The target was a PepSY domain-containing protein from Alphaproteobacteria.

Target sequence: MSMKILTVSVAATIAISGAAIADDDRYPTSTELAAIEQVLTENGYVSWEEVEFDDGLWEVDDARDATRAEFDIKINPDTYEIVSTVRED

Starting minibinder: PPSKYGPISPFYLMRLGRMLKEQDPDEALDFEKTVAAYREDPNSDELIESLFDYAYRAEARAAAAQ

The two are predicted to dock like this:
């Protein structure tokens, strides 16, 4: 069965640059995402659902390590150090 | 139907491939076949779980070697 492009169209087709965001939720730029993914993979995370900038930090939802344990992770946007790891079950 | 996992990071798969080649080149060849299958069926929980199993073994070996 061919995959529908539903997941791609939600994430990939919105090309809005320069949006004035009154609330602080936003997605990372490609440069920011690469840095976030590097720190995640260096710390042993295999997959994750979503990365948003929220409350002054990068928030990574449902990151899974090699044991498949799930974590919500927060990353400092200046140092790219993991500053919070909360286990979800 | 979507898998119960999120998509596996391509960056992690590249890192994992490098780890496995260093640790056990024969396992790395089997890993590459699994990655190829995953690319054709990315919602297969069985293939995703196999990739997590490769990850578990590789990370455990790296931790033991320090």
């Amino acid at each position: 069965m061919s995959m529908k492009i539903l997941t791609v169209s939600v994430a990939a087709t919105i090309a809005i640059s320069g949006a004035a965001i009154a609330d602080d939720d936003r997605y990372p730029t490609s440069t920011e995402l690469a840095a976030i993914e590097q720190v995640l993979t260096e710390n042993g995370y295999v997959s994750w659902e979503e990365v948003e900038f929220d409350d002054g930090l990068w928030e990574v939802d449902d990151a899974r390590d090699a044991t498949r344990a799930e974590f919500d992770i927060k990353i400092n946007p200046d140092t790219y150090e993991i500053v919070s790891t909360v286990r979800e079950d | 139907p979507p898998s119960k996992y999120g998509p596996i990071s391509p960056f992690y798969l590249m890192r994992l491939g490098r780890m496995l080649k260093e640790q056990d080149p024969d396992e790395a060849l089997d890993f590459e076949k699994t990655v190829a299958a995953y690319r054709e069926d990315p919602n297969s929980d069985e293939l995703i779980e196999s990739l997590f199993d490769y990850a578990y073994r590789a990370e455990a070996r790296a931790a033991a070697a320090q």

All structures and effects on binding were computed, and none was measured.

The first variant carried Ala55Glu in the binder's third helix, where alanine rested against target Ala66. Under this edit, predicted affinity fell sharply, and the starting design remained the running best. No reliable bound arrangement emerged. A site that accommodated a methyl group probably had little room for a longer, charged side chain.

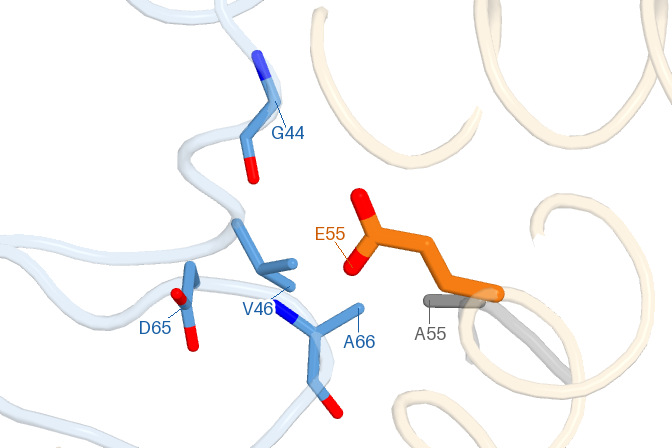
Ala55Glu is laid onto the earlier design's pose, with the old side chain gray, the new one orange and target Gly44, Val46, Asp65 and Ala66 blue. The close-ups each come from a single predicted structure, whose polar contacts are dashed; the text follows the consensus of the predictions, so the two can differ.

Phe52Glu, in the same helix, replaced a ring that lay against target Val46, Arg64, Asp65, Ala66 and Arg68. With glutamate installed, the design was predicted to be a far inferior binder. Its position on the target was uncertain. Although the nearby arginines might seem to invite an acid, their long side chains also offer surfaces for a ring, and that packing apparently mattered more.

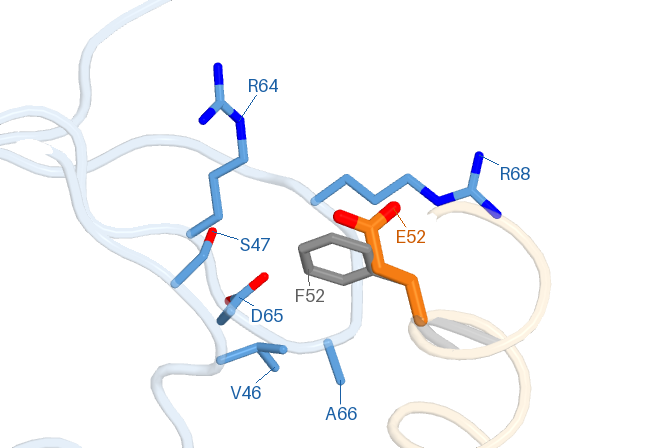
Phe52Glu is superimposed on the earlier design's pose beside target Val46, Arg64, Asp65, Ala66 and Arg68.

Ile8Tyr altered the loop before the binder's first helix, where isoleucine touched target Val46. Here the edit greatly lowered modelled binding. The variant could not be placed with confidence, but a compact, branched hydrocarbon plausibly fitted against the valine better than a broad phenol ring.

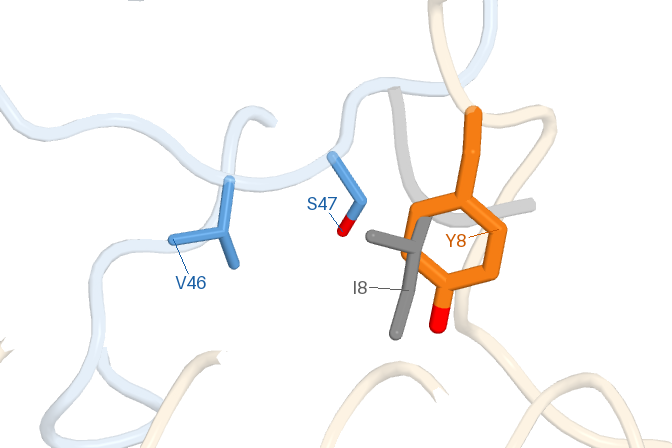
Ile8Tyr is shown with target Val46 and Ser47.

Glu59Tyr changed a third-helix residue that only grazed target Gly44 and Ala66. Within the binder, this change decreased predicted affinity steeply. No dependable complex was obtained. The position may have lain too close to the target loops to accept a rigid ring, however little the glutamate touched.

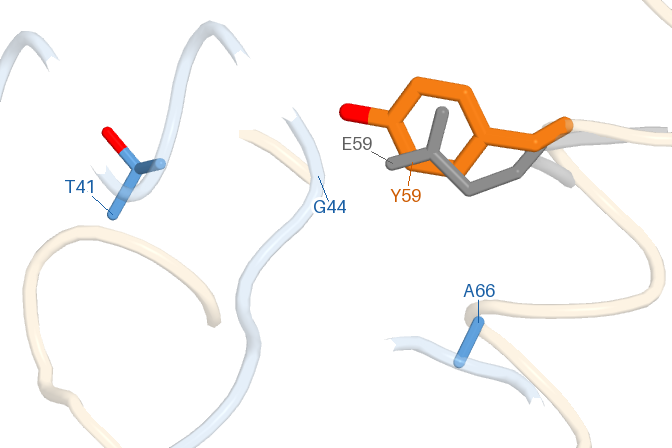
Glu59Tyr is laid onto the earlier design's pose near target Thr41, Gly44 and Ala66.

Gly6His/Pro42Trp/Phe52Gln combined two loop edits with one in the third helix. Binder Gly6 had made a backbone hydrogen bond to target Glu49, Pro42 had no lasting contact, and Phe52 covered the patch around target Val46. The combination was evaluated for its effect on binding, and the prediction was strongly unfavorable. The binder had no well-defined placement. Loss of the ring was a reasonable suspect, although the three effects could not be separated.

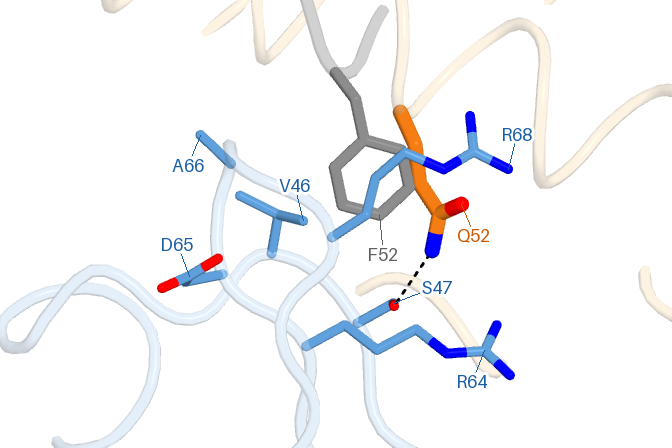
Phe52Gln appears with target Val46, Arg64, Asp65, Ala66 and Arg68.

Pro42Asp changed only the loop proline, which had no persistent partner on the target. This variant was flagged as probably indistinguishable from the running best in predicted binding, and it was not kept. Aspartate likewise made no lasting contact, which may explain the tolerance. Elsewhere, binder Glu59 settled against target Ala66 without evident benefit.

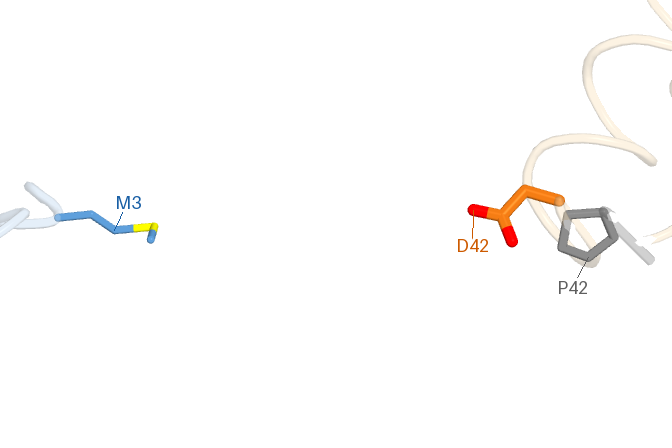
Pro42Asp is drawn with target Met3.

Phe52Asn put a small amide in place of the ring that spanned target Val46, Arg64 and their neighbors. Under this edit, computed affinity dropped a long way. No convincing complex formed in the model. Since asparagine is neutral, the result suggested that charge alone had not caused the earlier loss with glutamate, and that the patch needed a large packing surface.

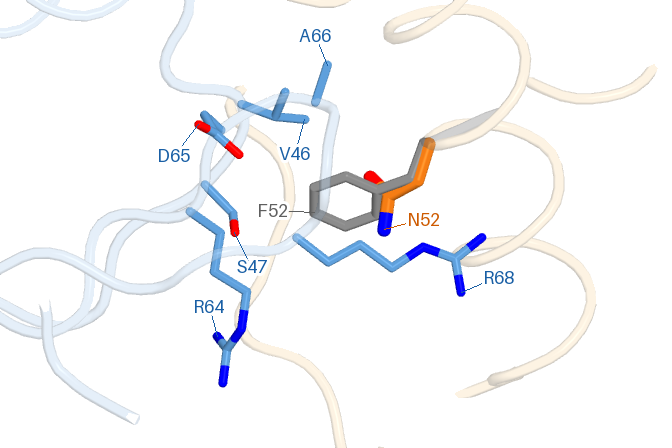
Phe52Asn is overlaid on the earlier design's pose with target Val46, Arg64, Asp65, Ala66 and Arg68.

Leu29Lys lay in the binder's second helix, at a position without sustained target contact. With lysine installed, the design was predicted to be a roughly equivalent binder, and the edit was set aside. Lysine also stayed out of the interface, so its charge could presumably be accommodated by solvent.

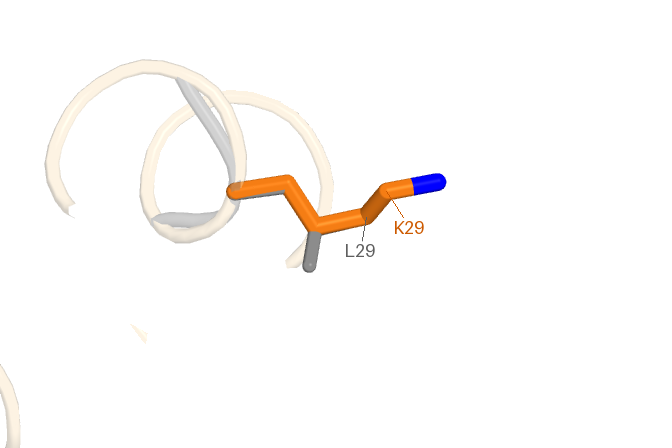
Leu29Lys is shown with the old binder laid onto the new pose and no target residue near enough to draw.

Ala58Val enlarged a third-helix residue that had no regular contact with the target. Here the edit lowered predicted binding. Valine found no partner either, so the contacts did not explain the loss. Its branching near the backbone suits a helix less well than alanine and may have disturbed the helix bearing Phe52.

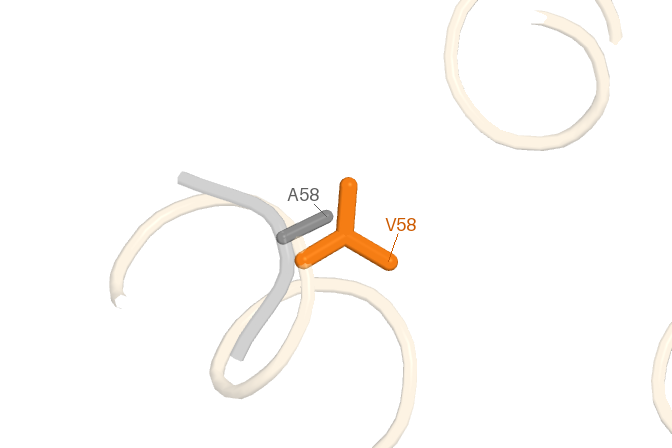
Ala58Val is seen in close-up, with no target residue close enough to include.

Lys4Glu/Gly6Lys/Tyr12Met altered the binder's opening loop and first helix. Lys4 and Gly6 had formed backbone hydrogen bonds to target Arg64 and Glu49, respectively, while Tyr12 leaned on target Thr41, Gly44 and Val46. Together these changes greatly decreased expected affinity. The bound geometry was unresolved, leaving no evidence that the new charges paired with their opposites on the target. Altered loop shape or loss of the tyrosine could each have contributed.

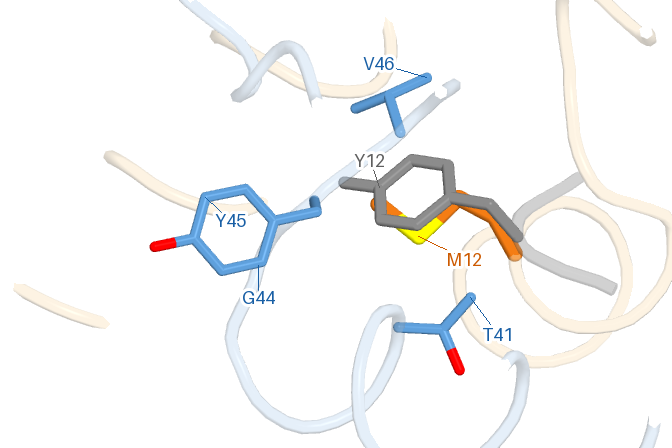
The Tyr12Met edit of this combination is shown with target Thr41, Gly44, Tyr45 and Val46.

Tyr12Phe removed only the hydroxyl from the first-helix ring that met target Thr41, Gly44 and Val46. When its effect on binding was computed, the call was strongly unfavorable. Phenylalanine still touched Thr41 and Val46 but lost Gly44, and binder Ala55 parted from target Ala66. The hydroxyl may have helped seat the binder by extending the ring toward Gly44, although no hydrogen bond was seen for it.

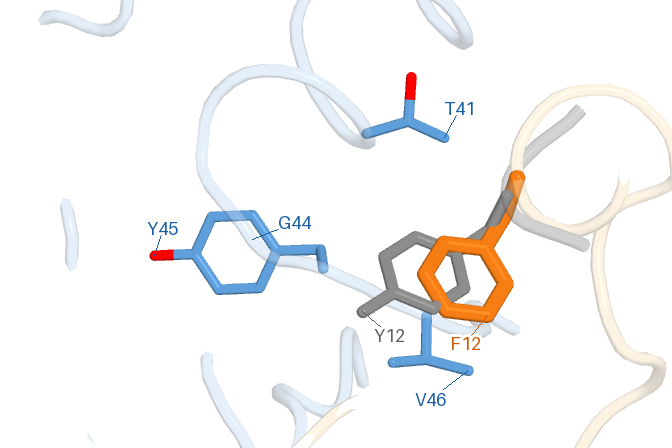
Tyr12Phe appears beside target Thr41, Gly44, Tyr45 and Val46.

Tyr12Met, now on its own, offered a flexible thioether to target Thr41, Gly44 and Val46 in place of the ring that touched them. It was flagged as probably looser than the running best in modelled binding. Methionine preserved all three contacts, though binder Ala55 again left target Ala66. Reaching Gly44 may explain why it cost less than phenylalanine, while its flexibility may have made it a poorer support than tyrosine.

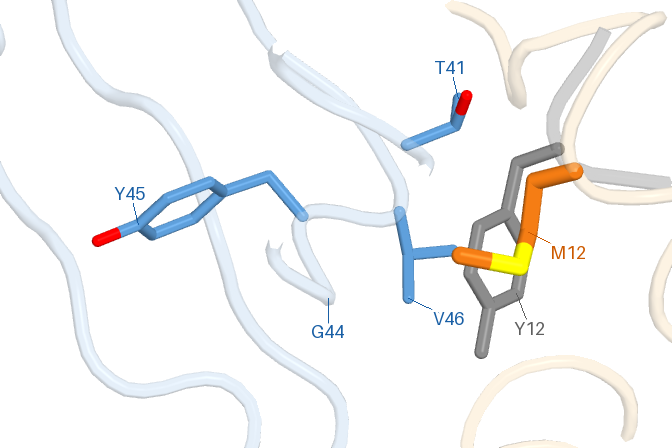
Tyr12Met alone is drawn with target Thr41, Gly44, Tyr45 and Val46.

Phe52Leu substituted an aliphatic side chain for the ring lying on target Val46, Arg64, Asp65, Ala66 and Arg68. Under this edit, predicted affinity fell far below that of the starting design, still the running best. Leucine reached only Val46 and Arg68. Binder Glu49 also lost its backbone hydrogen bond to target Arg68, while binder Glu59 gained contact with target Ala66. Hydrophobic character alone apparently could not replace a broad, flat face.

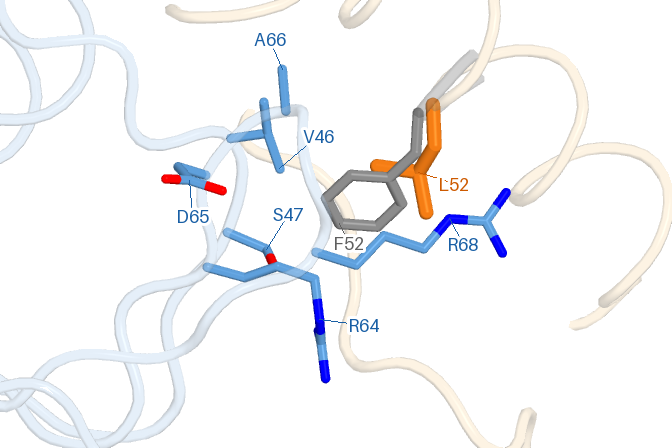
Phe52Leu is shown with target Val46, Arg64, Asp65, Ala66 and Arg68.

Phe52Tyr added a hydroxyl to that ring on the same target patch. With tyrosine installed, the design was predicted to be a superior binder and became the running best. Tyr52 retained target Val46, Arg64, Ala66 and Arg68, gave up Asp65, and formed a hydrogen bond to Ser47. Binder Glu59 gained contact with target Ala66, whereas binder Tyr5 left target Arg64 and binder Glu49 lost its backbone bond to target Arg68. Adding a polar partner while preserving aromatic packing probably outweighed those losses.

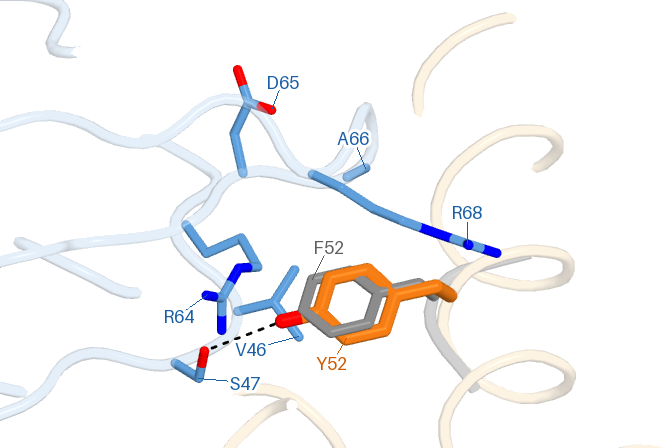
Phe52Tyr is drawn with target Val46, Ser47, Arg64, Asp65, Ala66 and Arg68.

Phe11Leu, made on the Tyr52 design, replaced a first-helix ring that rested on Glu37 and Thr41 of the target helix. Within the binder, this change increased predicted affinity, and it was carried forward. Leucine touched the same two residues, so the contacts offered no clear explanation. A smaller aliphatic group may simply have fitted the helical surface more comfortably.

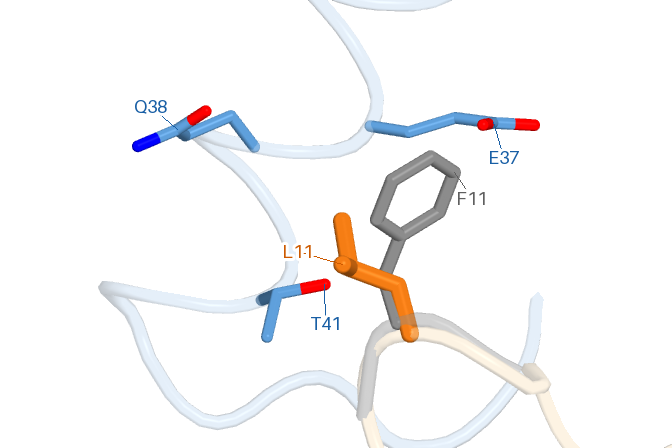
Phe11Leu appears beside target Glu37, Gln38 and Thr41.

Ile48Ala/Tyr52Phe/Glu59Gln changed the third helix of the Leu11 design. Ile48 had no stable target contact, Tyr52 covered its patch and bonded to target Ser47, and Glu59 touched target Ala66. The set was evaluated against the running best, and the binding prediction was favorable, so all three edits were kept. Ala48 remained out of contact, Phe52 traded the Ser47 bond for packing against target Asp65, and Gln59 merely brushed target Gly44 and Ala66. Binder Tyr5 gained packing against target Arg64 and Arg68, binder Gly6 gained a backbone bond to target Glu49, and binder Arg15 lost packing against target Thr41. The opening loop may have seated better, but no single edit could be credited, and the result did not show that phenylalanine surpassed tyrosine.

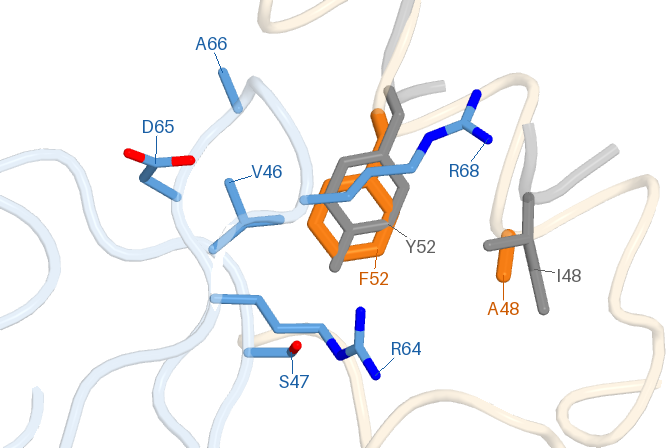
Ile48Ala/Tyr52Phe is shown with target Val46, Ser47, Arg64, Asp65, Ala66 and Arg68.

That variant was the best overall, with predicted binding far better than the start and the net edits Phe11Leu/Ile48Ala/Glu59Gln.

Final sequence: PPSKYGPISPLYLMRLGRMLKEQDPDEALDFEKTVAAYREDPNSDELAESLFDYAYRAQARAAAAQ

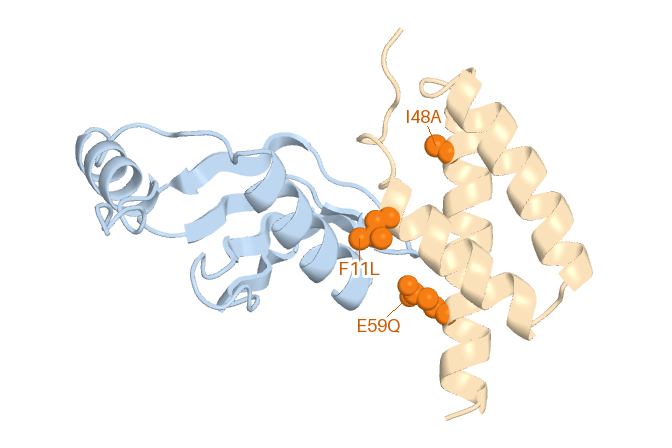
The whole final complex is shown with the target pale blue, the binder pale orange and the side chains that differ from the start as orange spheres.

For this target, the predictions favored an aromatic ring at binder position 52, either phenylalanine or tyrosine, spread across target Val46, Arg64, Ala66 and Arg68. They also favored tyrosine at 12, reaching target Gly44, isoleucine at 8 beside target Val46, and leucine at 11 against the target helix. Around this core, the best design placed Tyr56 on target Ala66 and Thr67 and made backbone hydrogen bonds through its Lys4, Gly6 and Ser9. Salt bridges joined binder Arg15 to target Glu42, and binder Glu49 and Asp53 to target Arg68. The predictions disfavored nonaromatic residues at 52, phenylalanine or methionine at 12, tyrosine at 8 or 59, and enlargement of Ala55 to glutamate or Ala58 to valine.